The target is an alpha/beta hydrolase family protein from Eubacteriales.

Target sequence: MLFQTYGDRRNPAVLFFHAMGVTGASSEPIARYLQDRYFCILPTSTVYCEGQKYVSKADEVRQVEEYLKSQGVERLELVAASSIGADLAMAFLTGTKLPFIRK

Starting antibody Fv, with each chain numbered sequentially: VH: EVQLVQSGAEVKKPGSSVKVSCKASGGSLYKYFISWVRQAPGQGLEWMGGITLIFEFTNYAQKFQGRVTITADESTSTAYMELSSLRSEDTAVYYCARATLQDLALDIWGQGTLVTVSS VL: NFMLTQPHSVSESPGKTVTISCTRSSGIPDIFYVYWYQQRPGSAPTTVIYRNDKRPSGVPDRFSGSIDSSSNSASLTISGLKTEDEADYYCQSIDDINNYFVFGGGTKLTVL

Predicted complex (target, then binder):
Amino acid sequence: MLFQTYGDRRNPAVLFFHAMGVTGASSEPIARYLQDRYFCILPTSTVYCEGQKYVSKADEVRQVEEYLKSQGVERLELVAASSIGADLAMAFLTGTKLPFIRK
Amino acid sequence: EVQLVQSGAEVKKPGSSVKVSCKASGGSLYKYFISWVRQAPGQGLEWMGGITLIFEFTNYAQKFQGRVTITADESTSTAYMELSSLRSEDTAVYYCARATLQDLALDIWGQGTLVTVSS
Amino acid sequence: NFMLTQPHSVSESPGKTVTISCTRSSGIPDIFYVYWYQQRPGSAPTTVIYRNDKRPSGVPDRFSGSIDSSSNSASLTISGLKTEDEADYYCQSIDDINNYFVFGGGTKLTVL
């Protein structure tokens, strides 16, 4: 899984889940708007990563959680999602131990 | 060569339901987006929804939300579209079509299934 | 949600070039992918252009596609027009927020 980030890692974190047929880069315009106040995290599903294999929704969630831990992210201000990304976001929110304020 | 073979034409009464099948011969549905598109006589193409087995994801056009159910059976390589509460304006040819997840191009189309709703 | 607007009909002589337009009606975020389908009477649609300007294998190179993101428009161009090109042509795009497929109203191409 590939991750694009915008903003300072010390800022409140926001997480974006992209739609089918696009990548994490699809949220770049919004992330650039928010980057002064937020740490924006834009994962790209393994389906769209060269040399990676999609296994399951749970495996995708696990990779996101590992990345958040590696970046010292202990709280999310927002989880934003669209289309298939909303389904993955719901799997993440029901399986995660991280607190969040809103979707 | 992969083909999408649909079930035969149906005549239905208003208020009933129809379930159209779409079987992939020579291939799998698992890693594809299977889309359902209808065309009323003399009219254009109208997207109804689709399903992706690998993502366990189903998506419906807002117009059909609550009336359409799209399912699939990987073991038989068959997708299904069920439309309930049929009305005369649901008379159309119903197509299934396959797209790759990378480009979402509908690269293979079924032959179409005529559904006629008449009293 | 957005709409795609196409001319109702276009006509041209064999050997000439025709262009069919497709205009997106509302300002939605920057990703604009357009697909073009050919449908002959009594037949299922077939894809002639995907992702703006790409041809599937087996589609003649006289079919080409383009977009103009600044005007929210796309074009299908058919050069060296043949009588077999007489068909209905649909543009289609995707709402990248909802992954809704949106079809244009279709264009009837007549080859005179």
């Amino acid at each position: 899984m590939l991750f694009q980030t915008y903003g300072d890692r010390r800022n409140p974190a926001v997480l974006f889940f992209h739609a089918m047929g696009v990548t994490g880069a699809s949220s770049e315009p919004i992330a650039r708007y928010l980057q002064d106040r937020y740490f924006c995290i834009l994962p790209t599903s393994t389906v769209y990563c060269e040399g990676q294999k999609y296994v399951s929704k749970a495996d995708e969630v696990r990779q996101v959680e590992e990345y958040l831990k590696s970046q010292g992210v202990e709280r999310l201000e927002l989880v934003a999602a669209s289309s298939i990304g909303a389904d993955l976001a719901m799997a993440f929110l029901t399986g995660t131990k991280l607190p969040f304020i809103r979707k | 060569e992969v083909q999408l073979v649909q079930s035969g034409a149906e005549v239905k009464k208003p208020g009933s339901s129809v379930k159209v099948s779409c079987k992939a011969s020579g291939g799998s549905l698992y890693k594809y987006f299977i889309s359902w598109v209808r065309q009323a006589p003399g009219q254009g193409l109208e997207w109804m929804g689709g399903i992706t087995l690998i993502f366990e994801f189903t998506n419906y056009a807002q117009k059909f939300q609550g009336r359409v159910t799209i399912t699939a059976d990987e073991s038989t390589s068959t997708a299904y579209m069920e439309l309930s509460s049929l009305r005369s304006e649901d008379t159309a040819v119903y197509y299934c079509a396959r797209a790759t997840l990378q480009d979402l191009a509908l690269d293979i189309w079924g032959q179409g299934t005529l559904v006629t709703v008449s009293s | 949600n957005f709409m795609l607007t196409q001319p109702h009909s276009v006509s041209e002589s064999p050997g000439k070039t025709v262009t069919i337009s497709c205009t997106r009606s509302s300002g939605i975020p920057d990703i604009f992918y357009v697909y073009w389908y050919q449908q002959r009477p009594g037949s299922a649609p077939t894809t002639v252009i995907y992702r703006n300007d790409k041809r599937p294998s087996g589609v003649p190179d006289r079919f080409s596609g383009s977009i103009d993101s600044s005007s929210n428009s796309a074009s299908l161009t058919i050069s060296g027009l043949k009588t077999e090109d007489e068909a209905d042509y649909y543009c289609q795009s995707i709402d990248d927020i909802n992954n809704y497929f949106v079809f244009g109203g279709g264009t009837k191409l007549t080859v005179l």

All structures and binding outcomes here are computed predictions, and none has been measured.

Light Ile97Val, in CDR-L3, leaves predicted affinity about where it was. Both residues form a backbone-to-backbone hydrogen bond with target Ser83. That bond doesn't involve the side chain, which is probably why trimming a carbon matters so little. The starting design remains the baseline.

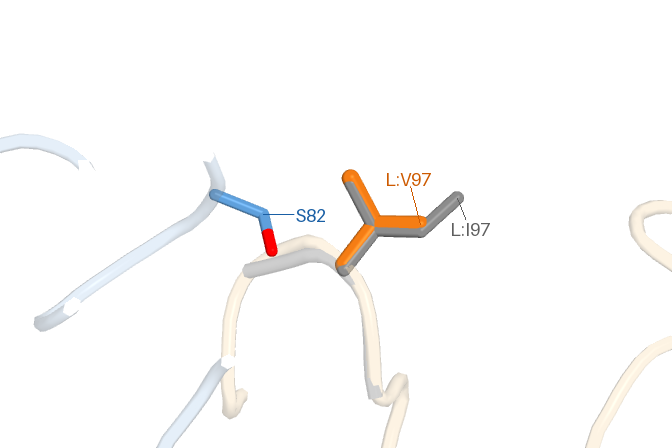
Light Ile97Val near target Ser82, with the old side chain in gray, the new one in orange and the target in blue. Throughout, dashed lines are the polar contacts of just the one model drawn; the description keeps to bonds found in a majority of the models.

Light Ile31Thr, in CDR-L1, is neither favored nor disfavored by the calculation. Isoleucine only grazes target Val22 and Ser26, and the smaller, more polar threonine has no consistent target contact. There seems to be little to lose in this background, and the baseline keeps isoleucine.

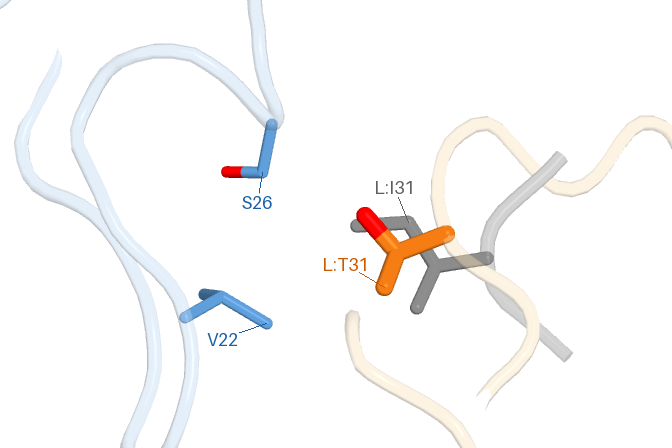
Light Ile31Thr with target Val22 and Ser26.

With light Asn98Leu, in CDR-L3, predicted binding is essentially unchanged. Asparagine and leucine both just brush target Ser83, so the added hydrophobic surface apparently finds little to cover. The mutation is not kept.

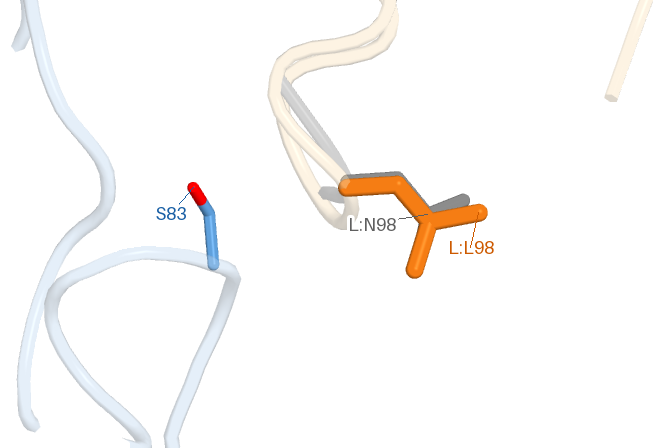
Light Asn98Leu beside target Ser83.

Heavy Phe33Tyr, in CDR-H1, is predicted to strengthen binding and becomes the baseline. Either ring rests against target Met20, but the neighboring contacts shift. Heavy Phe55 and Phe57 now also reach that methionine, while heavy Leu101 leaves it and gains a backbone-to-backbone hydrogen bond with target Gly21. The new hydroxyl has no evident partner on the target, so the benefit may come from how the surrounding loops settle.

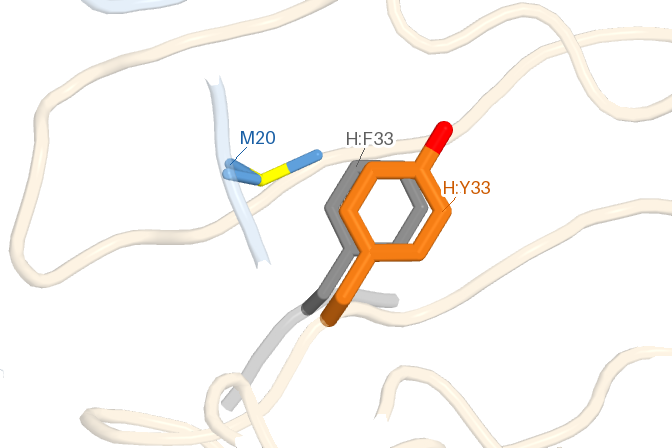
Heavy Phe33Tyr and target Met20.

Predicted affinity rises with light Asp96Phe, in CDR-L3. The aspartate makes only glancing contact with target Ala19 and Ser82, whereas phenylalanine lies against target Ala19 and Val22. These small nonpolar side chains plausibly suit a ring better than a carboxylate, which is costly to take out of water. Meanwhile, heavy Leu101 returns to target Met20 and gives up its bond to target Gly21, and heavy Phe55 leaves the methionine. The mutation joins heavy Phe33Tyr in the baseline.

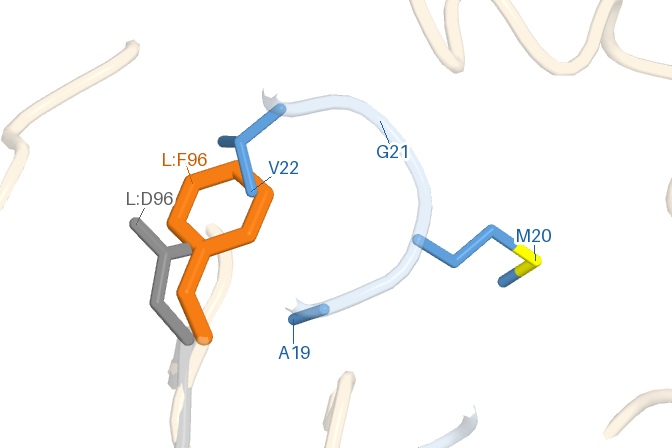
Light Asp96Phe with target Ala19, Met20, Gly21 and Val22.

The heavy Leu101Asn mutant, changed in CDR-H3, is expected to be a much weaker binder and is dropped. In the baseline, this leucine sits among target Met20, Val47 and Tyr48, and its backbone hydrogen bonds to that tyrosine. The mutant can't be placed reliably on the target, so its contacts are unknown. A reasonable guess is that a short polar amide is a poor substitute on such a hydrophobic surface.

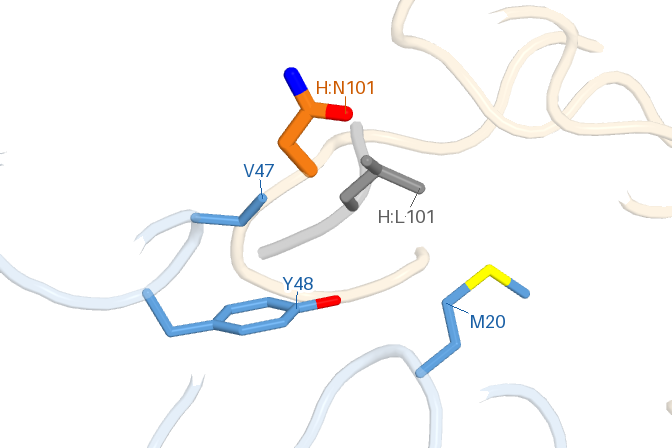
Heavy Leu101Asn laid onto the baseline's pose, with target Met20, Val47 and Tyr48.

Heavy Thr52Ala, in CDR-H2, is favored by the calculation and is carried forward. The residue only skims target Met20 before and after, so its own contacts don't explain the gain. Nearby, heavy Phe55 takes over from heavy Phe57 in contacting that methionine. Removing a branched polar side chain may let the loop seat its aromatic rings more comfortably.

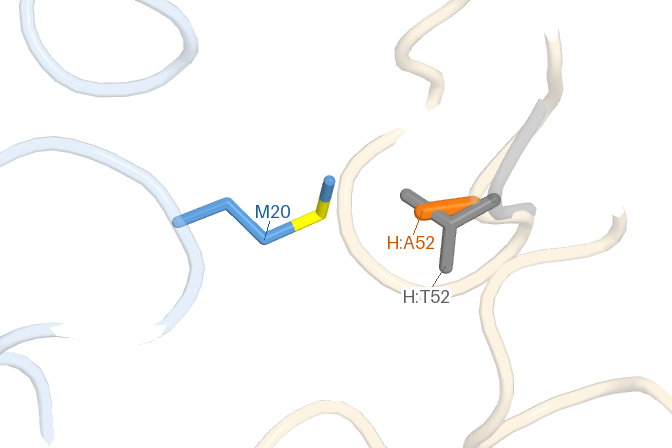
Heavy Thr52Ala near target Met20.

Heavy Leu104Pro, in CDR-H3, makes predicted affinity fall sharply. Leucine covers target Met20 and Gly21, but proline reaches only the glycine, and heavy Phe55 loses the methionine too. The mutant does add a backbone hydrogen bond between heavy Leu101 and target Gly21, along with contacts from light Phe96 to that glycine and from heavy Gln102 to target Tyr48. These apparently can't offset the thinner packing around the methionine, and proline may also constrain the loop. Leucine stays.

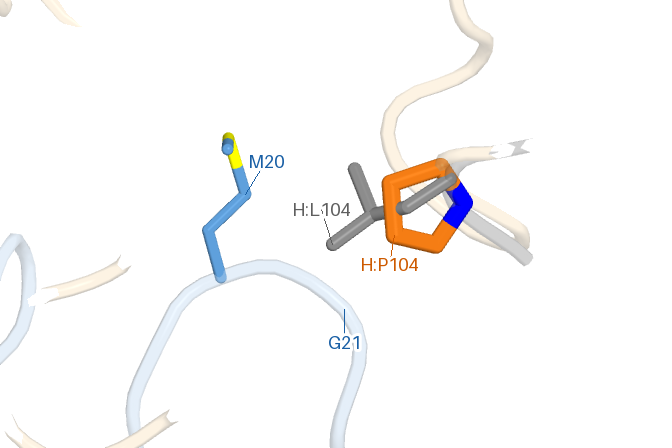
Heavy Leu104Pro with target Met20 and Gly21.

Heavy Leu101Glu is strongly disfavored by the calculation, so the baseline stands. Glutamate still meets target Val47 but loses leucine's packing against target Met20 and Tyr48, as well as the backbone hydrogen bond to the tyrosine. Heavy Gln102 picks up contact with that tyrosine, while light Arg51 loses its bond to the backbone of target Gly21. Together with the asparagine result, this suggests that the position needs a hydrophobic side chain.

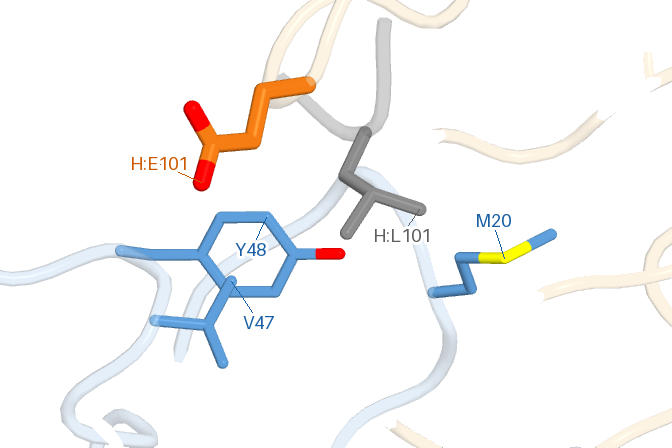
Heavy Leu101Glu with target Met20, Val47 and Tyr48.

Heavy Ala52Gly is predicted to weaken binding. Alanine's faint contact with target Met20 disappears, and glycine makes no steady contact in its place. Since alanine is favored over both threonine and glycine, a methyl group may be a useful compromise, avoiding crowding without leaving a gap or loosening the backbone. The baseline retains alanine.

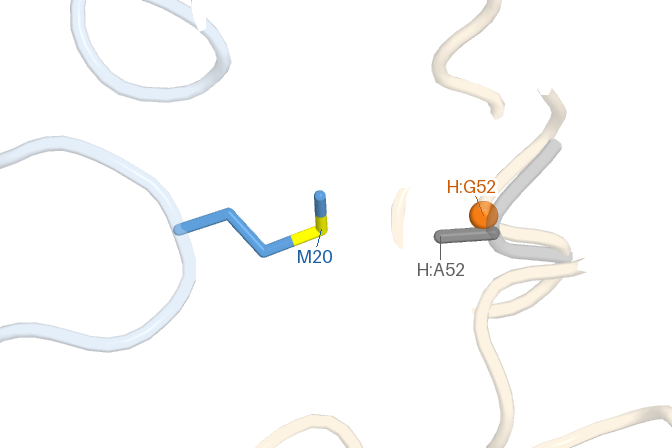
Heavy Ala52Gly near target Met20.

The light Phe96Met mutant is expected to bind about as well as the baseline. Methionine holds on to target Val22 but not target Ala19. With both hydrophobic residues performing similarly and aspartate trailing phenylalanine, nonpolar contact with the valine probably matters more than aromaticity. Phenylalanine remains in place.

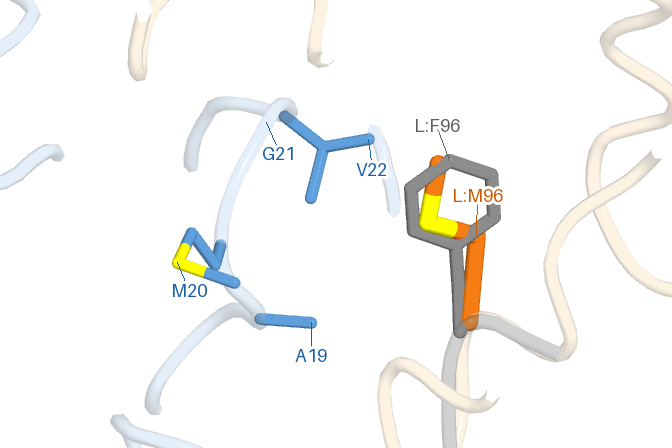
Light Phe96Met with target Ala19, Met20, Gly21 and Val22.

For heavy Phe57Thr, in CDR-H2, predicted affinity falls steeply. Phenylalanine leans on target Ile84. Threonine keeps that contact and adds a hydrogen bond to target Asp87, and the backbone of heavy Phe55 gains one to target Lys57. The contacts alone don't account for the loss, although a broad ring likely shields the isoleucine better than a short side chain does. The mutant is set aside.

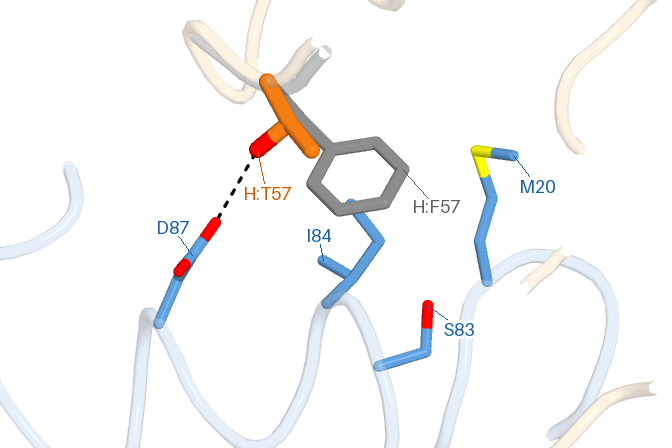
Heavy Phe57Thr with target Met20, Ser83, Ile84 and Asp87.

Heavy Tyr33Ile is predicted to weaken binding greatly, and tyrosine stays. Isoleucine still touches target Met20, but heavy Leu101 loses that residue, light Arg51 loses its bond to target Gly21, and light Phe96 comes off target Ala19. In exchange, heavy Phe57 reaches target Met20 and Asp87, and the backbone of heavy Phe55 bonds to target Lys57. A flat aromatic ring may support the surrounding interface in a way that a beta-branched side chain cannot.

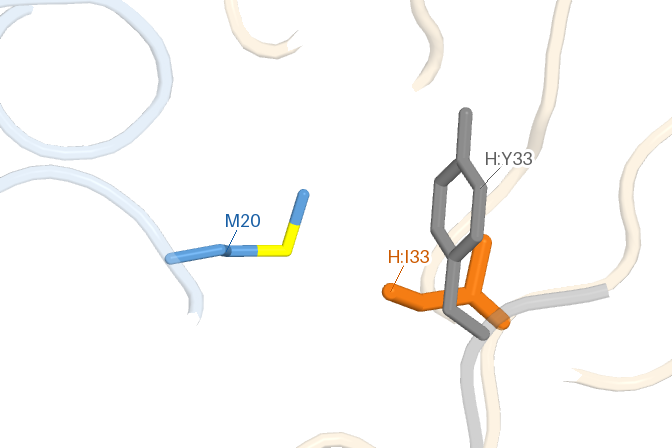
Heavy Tyr33Ile and target Met20.

The calculation heavily disfavors heavy Phe57Arg. Arginine preserves the contact with target Ile84, lies against target Ser83 while hydrogen bonding to its backbone, and forms a salt bridge with target Asp87. The backbone bond from heavy Phe55 to target Lys57 appears here too. As with threonine, the new polar interactions must compete with water and presumably don't repay the loss of the ring. The baseline keeps phenylalanine.

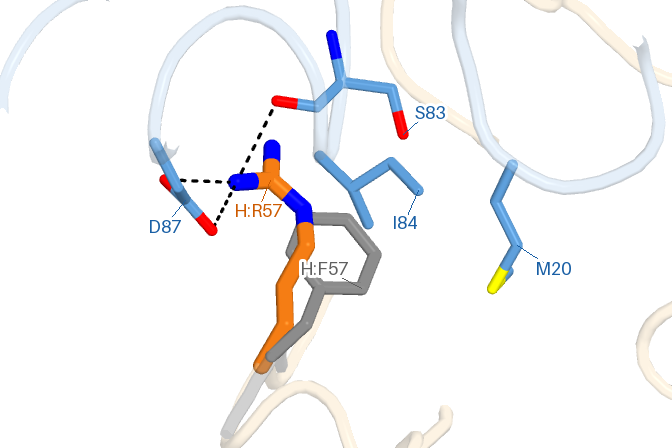
Heavy Phe57Arg with target Met20, Ser83, Ile84 and Asp87.

Light Asn98Leu, now made on the current baseline, again has no clear effect on predicted affinity. Either side chain has only marginal contact with target Ser83, suggesting that the intervening mutations have left this position peripheral. The baseline is unchanged.

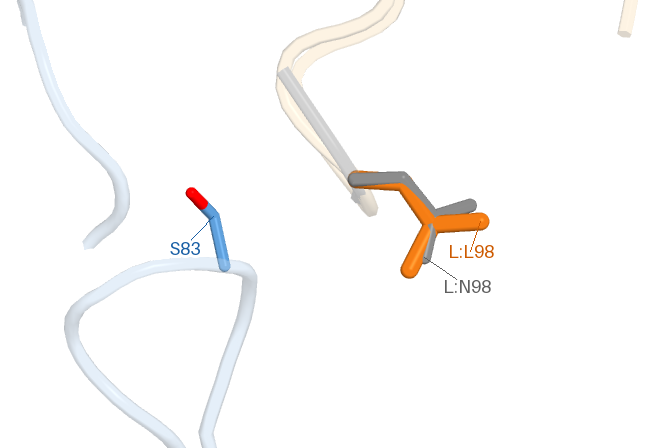
Light Asn98Leu on the current baseline, beside target Ser83.

The best design overall is heavy Phe33Tyr + heavy Thr52Ala + light Asp96Phe. It is expected to be a much stronger binder than the starting design, though confidence in its modelled interface is only moderate.

Final sequence: VH: EVQLVQSGAEVKKPGSSVKVSCKASGGSLYKYYISWVRQAPGQGLEWMGGIALIFEFTNYAQKFQGRVTITADESTSTAYMELSSLRSEDTAVYYCARATLQDLALDIWGQGTLVTVSS VL: NFMLTQPHSVSESPGKTVTISCTRSSGIPDIFYVYWYQQRPGSAPTTVIYRNDKRPSGVPDRFSGSIDSSSNSASLTISGLKTEDEADYYCQSIDFINNYFVFGGGTKLTVL

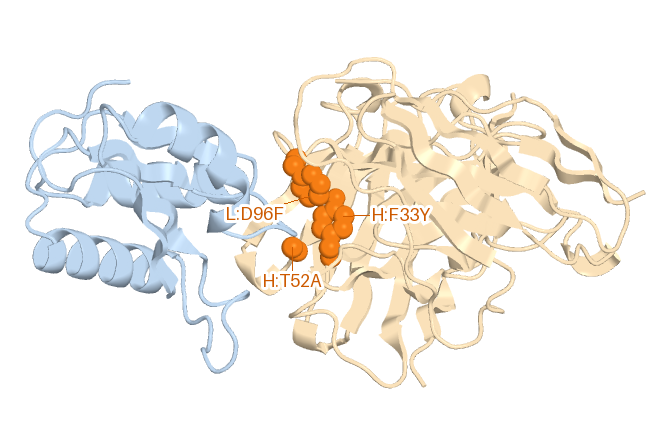
The whole final complex, with the target in pale blue, the binder in pale orange and the side chains that differ from the start as orange spheres.

For this target, the predictions favor hydrophobic enclosure of its Met20, extending to its Val47, Tyr48 and Ile84. On the heavy chain, that means an aromatic at 33, preferably tyrosine, leucines at 101 and 104, phenylalanine at 57, and a small alanine at 52. On the light chain, they favor a sizable nonpolar residue at 96, either phenylalanine or methionine, against target Val22.

The final model also places heavy Ile54 and Phe55 against target Tyr54, and heavy Glu56 in a salt bridge with target Lys57. Heavy Gln102, light Arg51 and light Asn99 hydrogen bond to the target backbone at Val47, Gly21 and Met20, respectively. None of these binder residues is mutated here, so their preferences are untested. Light 31, 97 and 98 tolerate the substitutions tried, although light Ile31 sits more firmly against target Val22 and Ser26 in the final model.

What the predictions disfavor is aspartate at light 96 and, on the heavy chain, polar or charged residues at 57 and 101, isoleucine at 33, glycine or threonine at 52, and proline at 104. Above all, they favor preserving the nonpolar packing over trading it for extra hydrogen bonds or a salt bridge.